Antibody Fv variants against a Planctomycetota BON domain-containing protein

A loop glutamate stands out on this BON domain-containing protein from Planctomycetota: both chains of the starting antibody reach it, touching its side chain and its backbone. Nearby helices offer a nonpolar surface edged with arginines. All structures here are computed rather than measured, and each outcome reflects how a prediction model rates that variant's interface.

Target sequence: MDLRIQDRASKQIAECVERLVRSRTGGRIRNLKVEVTNREIILSGRTTTYYDKQLATHAALAALEDFSLTNEIEVC

Starting Fv: VH: EVQLVESGAEVKKPGSSVKVSCKASGGTYDIDRISWVRQAPGQGLEWMGRILVILDITRYAQKFQGRVTITADESTSTAYMELSSLRSEDTAVYYCARTIVTEELGIRQYWGQGTTVTVSS VL: QSALTQPASVSGSLGQSVTISCTGTSSNIGGYGLVSWYQQHPGKAPNLMIYDTDKQPGVSNRFSGSKSGNTASLTISGLQAEDEADYYCSSLDRSNEWVFGGGTKLTVL

Folding the sequences together gives this model.
């Protein structure tokens, strides 16, 4: 498997997830970061409600249900 | 504008294999997935597996692991599901479903017309 | 032996409301909490109605989904004859596989 092709696809996917999360949460997650590596998605950022944190989880899974999801978004 | 067309009905003997095709056309997307769902006569829906086309990543339901193979050929926009070691209980309608994802539209899912596979001795 | 439990049938009169339940476990509905609803008319392919909280294009506002704990519900208000169909819930489980309910036949009286 060509690592360069895999990197481009992972980057494209991460960008799609980030855009979908931003859209679904109305931009309410500050410092949103999406990392996609080795069939894993890691979400991080800050928000004020658990509702927005759950929306972020569902948006990521809608895009990429084939990956393990870790949601590290802080609710404060 | 999005169309999915499945291959024609098949009659198979026990112990053989069947390969159903699903040709997808149209649509704009960031993510494209093809899933396979079957429905035995008078029964409910049963998820078989999916392929994430851009990464060529497959996942199969545990029940079908070892008997099912899902592939995609991007040059022809066609996905395939092959089920081996057929038994009479594999008689069903086999659907392909295409899930496309964009920021603007979110999730959109389109279904083929279904392929009837009859397994008889 | 469906992973999600639905009533085999429900019925309602024109103009009334019905609710179709879908009960799972902590490994599916109670896990990620991601639930989809499908409608299937006789002889036709299933049609995705609701993904999570998002209605698909052309789905009437009469359809709404909700969930609490391990149970999801589809509510159809203002019943019309065309709503008579089979309805399936589905959920993404912790193994990232979709599991379906057994289906509910809705009869409009």
């Amino acid at each position: 498997m060509d690592l360069r092709i895999q990197d481009r696809a992972s980057k494209q996917i991460a960008e799609c997830v980030e855009r979908l999360v931003r859209s679904r949460t109305g931009g309410r997650i500050r410092n949103l970061k999406v990392e996609v590596t080795n069939r894993e998605i890691i979400l991080s950022g800050r928000t004020t409600t658990y509702y927005d944190k759950q929306l972020a989880t569902h948006a990521a899974l809608a895009a990429l249900e084939d990956f393990s999801l870790t949601n590290e978004i802080e609710v404060c | 504008e999005v169309q999915l067309v499945e291959s024609g009905a098949e009659v198979k003997k026990p112990g053989s294999s069947v390969k159903v095709s699903c040709k997808a056309s149209g649509g704009t997307y960031d993510i494209d997935r093809i899933s396979w769902v079957r429905q035995a006569p008078g029964q409910g829906l049963e998820w078989m597996g999916r392929i994430l086309v851009i990464l060529d990543i497959t996942r199969y339901a545990q029940k079908f692991q070892g008997r099912v193979t899902i592939t995609a050929d991007e040059s022809t926009s066609t996905a395939y599901m092959e089920l081996s070691s057929l038994r009479s209980e594999d008689t069903a309608v086999y659907y392909c479903a295409r899930t496309i994802v964009t920021e603007e539209l979110g999730i959109r899912q389109y279904w083929g017309q279904g392929t009837t596979v009859t397994v008889s001795s | 032996q469906s992973a999600l439990t639905q009533p085999a049938s429900v019925s309602g009169s024109l103009g009334q409301s019905v609710t179709i339940s879908c009960t799972g476990t902590s490994s599916n509905i109670g896990g990620y909490g991601l639930v989809s609803w499908y409608q299937q008319h006789p002889g036709k392919a299933p049609n995705l109605m609701i993904y999570d909280t998002d209605k698909q294009p052309g789905v009437s506002n009469r359809f709404s989904g909700s969930k609490s704990g391990n149970t999801a519900s589809l509510t159809i208000s203002g019943l019309q004859a065309e709503d008579e169909a089979d309805y399936y819930c589905s959920s993404l489980d912790r193994s990232n596989e979709w599991v379906f309910g057994g289906g509910t036949k809705l009869t409009v009286l």

Antibody residues are marked HC (heavy chain) or LC (light chain) and numbered sequentially along each chain. Unmarked residues, such as that glutamate, E65, belong to the target.

Trial 1. The HC takes E to D at position 103 and I to W at position 107, and predicted binding is unchanged. The shorter acid still forms a salt bridge with R19. The tryptophan rests against A62, as the isoleucine does, and adds a hydrogen bond to its backbone, with no evident net benefit. The starting design remains the running best.

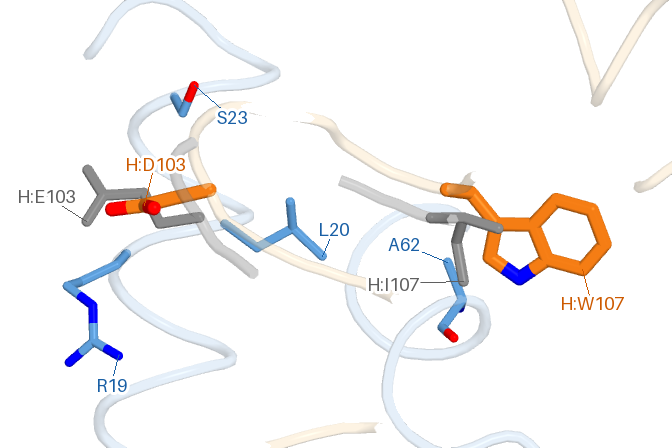
HC E to D at position 103 and I to W at position 107, with old side chains gray, new ones orange and target R19, L20, S23 and A62 blue. Each close-up shows one of several predicted models, with close polar atoms joined by dashes; a bond that most other predictions lack is treated as absent in the text.

Trial 2. Pairing I to V at HC position 107 with L to K at LC position 92 is predicted to impair binding. The valine loses A62, while the lysine gives up L61 and hydrogen-bonds to the E65 backbone. Lost nonpolar contact may outweigh the polar gain, though either change could be responsible.

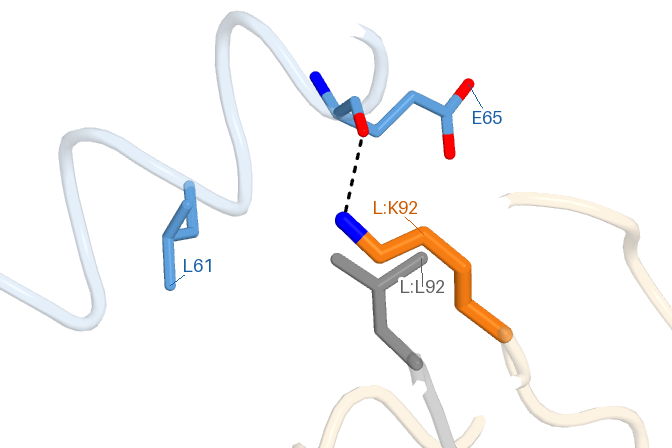
L to K at LC position 92, with target L61 and E65.

Trial 3. With L to N at HC position 55 and L to R at LC position 92, the variant comes out behind in the prediction. HC L55 covers A9, I13 and F67, whereas the polar asparagine meets only M1. The arginine bonds to the backbone of L61, E65 and F67, apparently too little to repay the packing that both leucines supply.

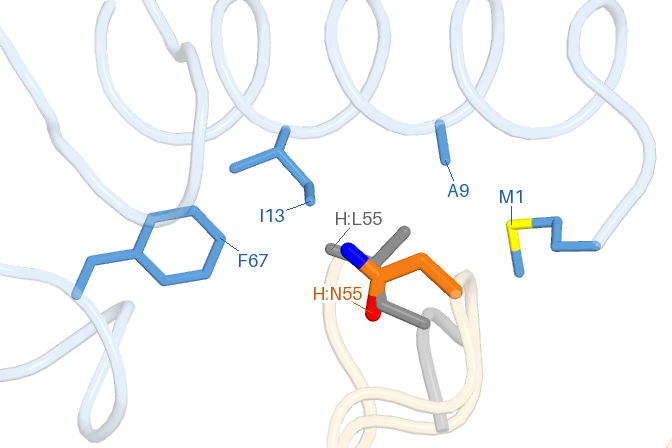
L to N at HC position 55, with target M1, A9, I13 and F67.

Trial 4. E to I at HC position 103 and T to Q at LC position 53 leave predicted affinity about level. The isoleucine replaces the R19 salt bridge with nonpolar contact to R19 and L20. The hydrogen bond from LC position 53 moves from R24 to target Y51. Charge at HC position 103 seems dispensable.

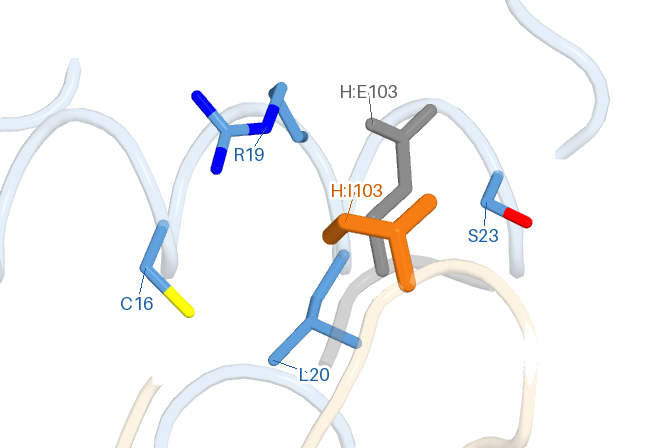
E to I at HC position 103, with target C16, R19, L20 and S23.

Trial 5. After L to I at HC position 52 and D to G at LC position 54, predicted affinity is lower. The isoleucine sits more firmly against L64 and D66, but HC I54 and HC L55 both lose A9. The glycine removes a salt bridge to R24. Either loss could explain the decline.

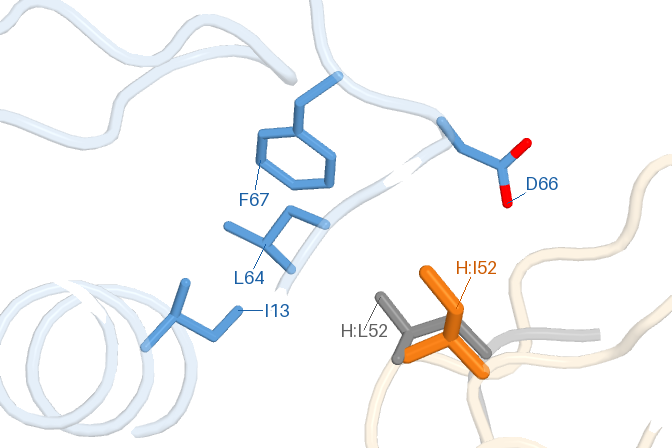
L to I at HC position 52, with target I13, L64, D66 and F67.

Trial 6. The LC takes Y to L at position 32 and N to R at position 96, and predicted binding is improved. The leucine keeps a backbone hydrogen bond to H58 but loses L61. The arginine, like the asparagine, bonds to the E65 and F67 backbone. Elsewhere, HC R59 pairs with D66, HC V101 reaches C16 and LC Y51 bonds to the A62 backbone. These additions may help, as may positive charge beside the acidic loop. Both changes enter the running best.

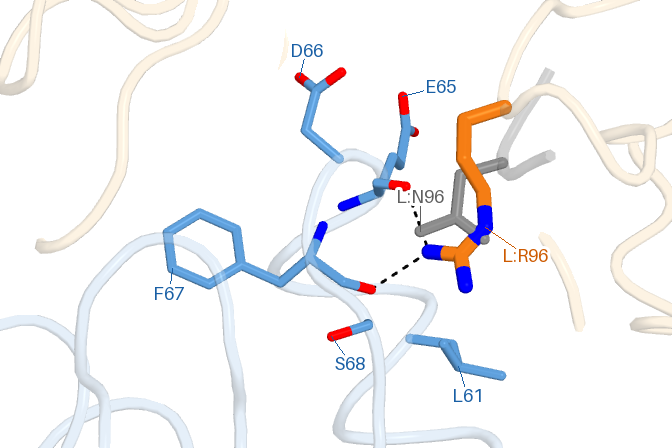
N to R at LC position 96, with target L61, E65, D66, F67 and S68.

Trial 7. I to D at HC position 54 and R to I at LC position 96 put the variant far behind in the prediction. The aspartate abandons A9 and I13, a nonpolar patch ill suited to a charge. The new isoleucine side chain cannot hydrogen-bond to the E65 and F67 backbone. Losing two anchors together probably accounts for the large drop.

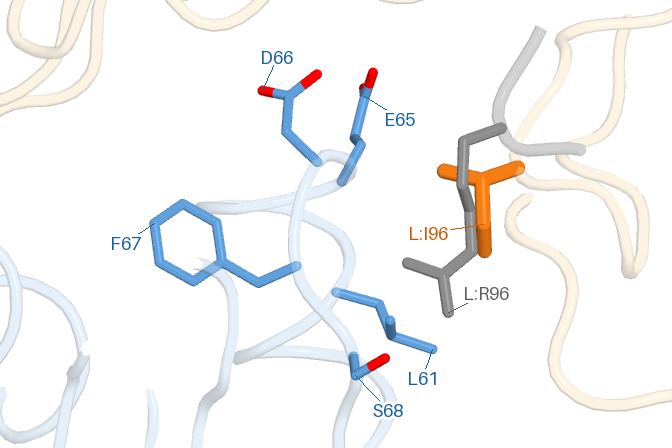
R to I at LC position 96, with target L61, E65, D66, F67 and S68.

Trial 8. The changes are L to V at HC position 52 and T to D at LC position 53, and predicted binding is reduced. The shorter valine loses F67, and HC L55 slips off A9. LC position 53 only grazes the target before and after, so the HC change is the likelier cause.

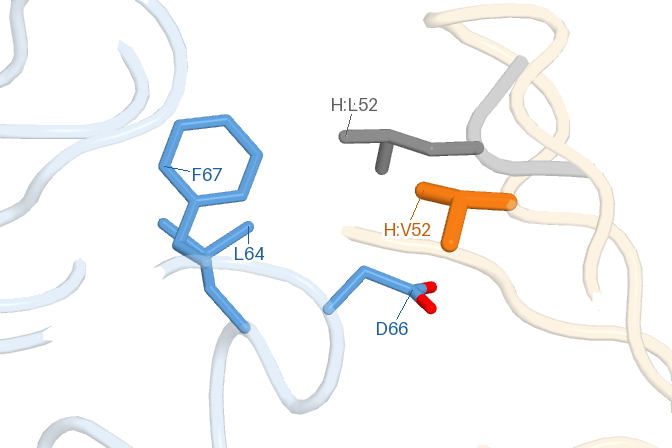
L to V at HC position 52, with target L64, D66 and F67.

Trial 9. In the HC, I to Y at position 57 and R to H at position 59 make no clear difference to predicted binding. The tyrosine retains R39 and D66 but not F67. The histidine holds D66 through a hydrogen bond and packing, which may stand in for the arginine's salt bridge. Neither change is kept.

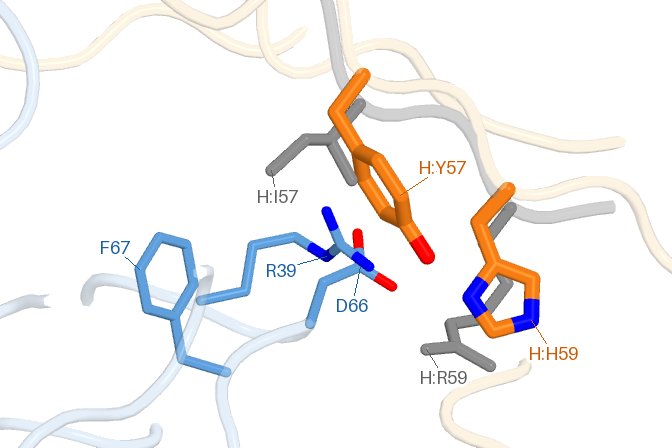
HC I to Y at position 57 and R to H at position 59, with target R39, D66 and F67.

Trial 10. With I to L at HC position 31 and R to K at HC position 59, the prediction is roughly a tie. The leucine stays on I13 and C16 and trades L64 for A63. The lysine only brushes D66, again suggesting that this salt bridge is optional.

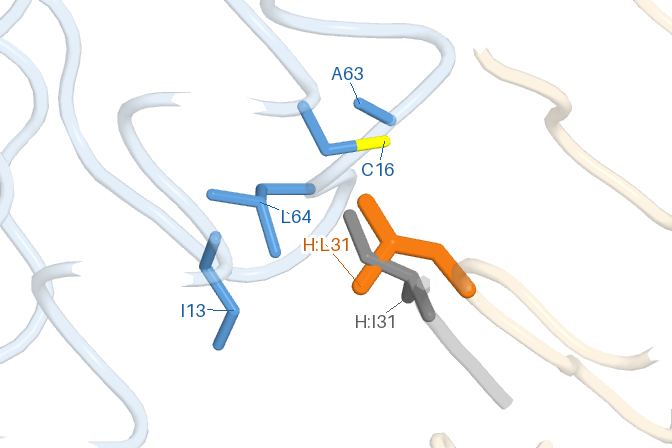
I to L at HC position 31, with target I13, C16, A63 and L64.

Trial 11. L to I at HC position 52, together with L to K at LC position 32, is predicted to impair binding. The isoleucine keeps F67, but HC I57 loses D66 and F67, and the LC backbone bond to H58 disappears. This variant shares the loss of HC L52 with trials 5 and 8, hinting that leucine's shape matters, although each includes a second change.

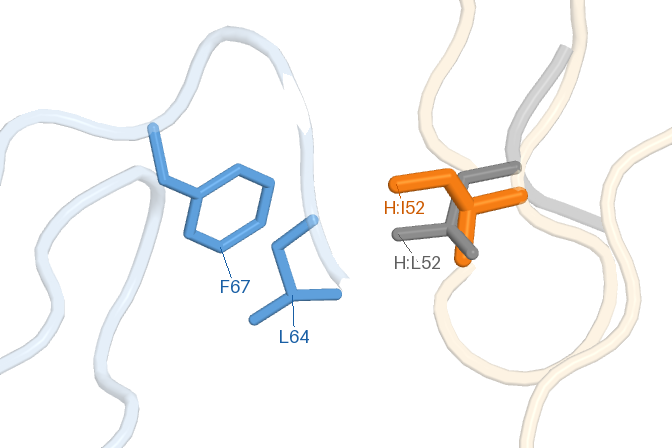
L to I at HC position 52, with target L64 and F67.

Trial 12. The HC takes R to T at position 33 and L to G at position 105, and comes out ahead in the prediction. The threonine gives up the arginine's salt bridge to E65 and its bonds to the A62 and A63 backbone. The glycine replaces a leucine with no lasting contact and bonds to S23 through its own backbone, while HC V101 gains L20. A more flexible loop may settle closer to the helix, but the contacts do not explain why the arginine is expendable. Both changes carry forward.

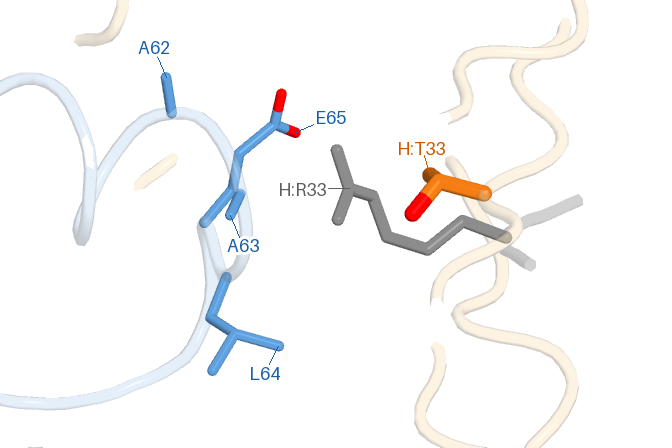
R to T at HC position 33, with target A62, A63, L64 and E65.

Trial 13. After I to F at HC position 57 and E to P at LC position 97, predicted affinity is much lower. The phenylalanine keeps R39 and D66 and loses F67, just like the tolerated tyrosine of trial 9. Neither residue at LC position 97 engages the target, so contacts explain little. Proline may distort the loop that presents LC R96 and LC W98.

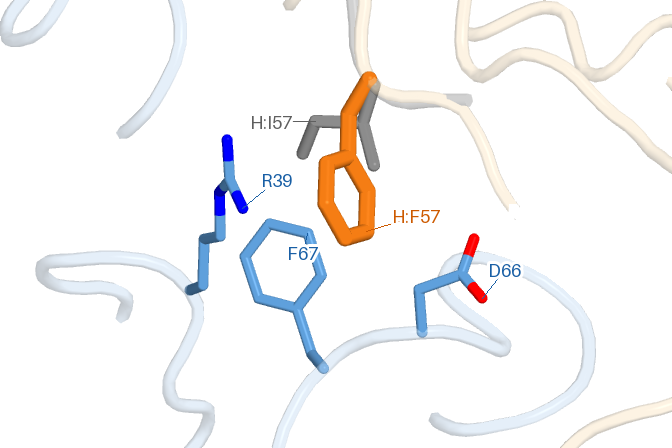
I to F at HC position 57, with target R39, D66 and F67.

Trial 14. R to S at HC position 59 and D to Y at LC position 52 leave predicted binding essentially unchanged. The serine hydrogen-bonds to D66 in place of a salt bridge. The tyrosine forfeits the aspartate's bonds to R24 and H58. New contacts from HC L52 to L64 and F67 may compensate. The running best stands.

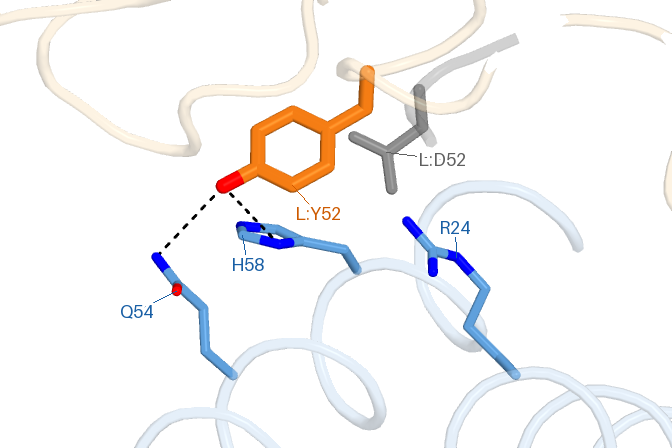
D to Y at LC position 52, with target R24, Q54 and H58.

Trial 15. In the HC, D to P at position 30 and E to Q at position 103 are predicted to improve binding. The proline drops the R19 salt bridge and lies against Q12 as well as C16. The glutamine preserves the hydrogen bond from its own backbone to R19. A nonpolar ring may suit this helix face, though the two effects are not separated. This variant becomes the running best.

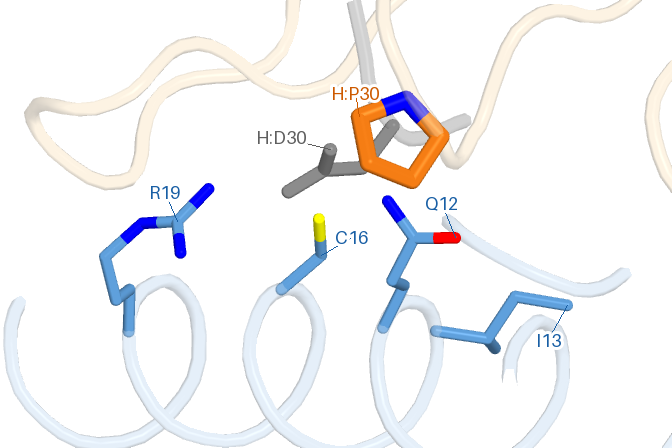
D to P at HC position 30, with target Q12, I13, C16 and R19.

Trial 16. The LC takes T to D at position 53 and P to S at position 57, and predicted affinity holds steady. The aspartate loses the threonine's hydrogen bond to R24, which appears to matter little. LC position 57 has no stable target contact either way. Neither change is kept.

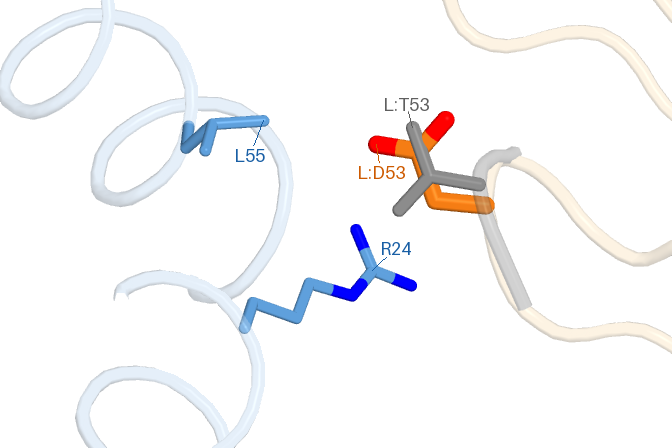
T to D at LC position 53, with target R24 and L55.

The overall best is the trial 15 variant, far ahead of the start in the prediction. It carries HC P30, HC T33, HC Q103, HC G105, LC L32 and LC R96.

Final Fv: VH: EVQLVESGAEVKKPGSSVKVSCKASGGTYPIDTISWVRQAPGQGLEWMGRILVILDITRYAQKFQGRVTITADESTSTAYMELSSLRSEDTAVYYCARTIVTQEGGIRQYWGQGTTVTVSS VL: QSALTQPASVSGSLGQSVTISCTGTSSNIGGLGLVSWYQQHPGKAPNLMIYDTDKQPGVSNRFSGSKSGNTASLTISGLQAEDEADYYCSSLDRSREWVFGGGTKLTVL

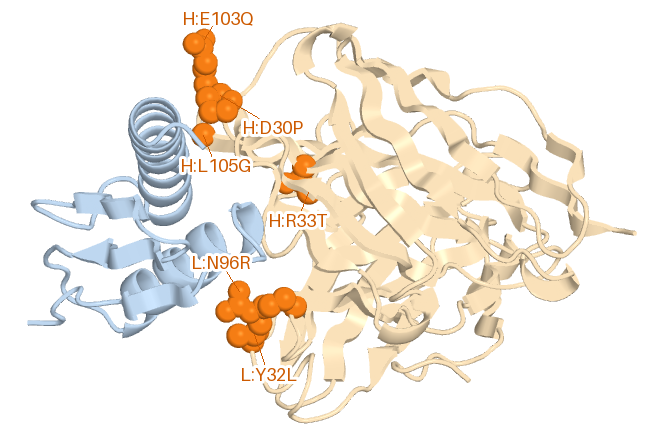
The final complex, with the target pale blue, the binder pale orange and side chains that differ from the start as orange spheres.

Because changes come in pairs, preferences at single positions are inferences. The predictions favor nonpolar cover from A9 to C16 and over F67, supplied by HC P30, HC I31, HC L52, HC I54 and HC L55. Along R19 and S23 they favor backbone hydrogen bonds, with glycine at HC position 105 and no need for an acid at HC position 103. HC position 107 appears to need enough bulk to reach A62.

Around E65, the favored arrangement has LC R96 bonding to the target backbone, LC W98 donating a hydrogen bond and LC L92 packing alongside, while HC R50 pairs with D66. HC position 59 accepts several polar side chains. Acids face R24, with LC D52 seemingly easier to replace than LC D54.

The predictions disfavor variants with polar residues at HC positions 54 or 55, beta-branched ones at HC position 52, basic ones at LC positions 32 or 92, isoleucine at LC position 96 or proline at LC position 97. Overall, they favor fitted nonpolar contact and backbone hydrogen bonds over retaining every salt bridge.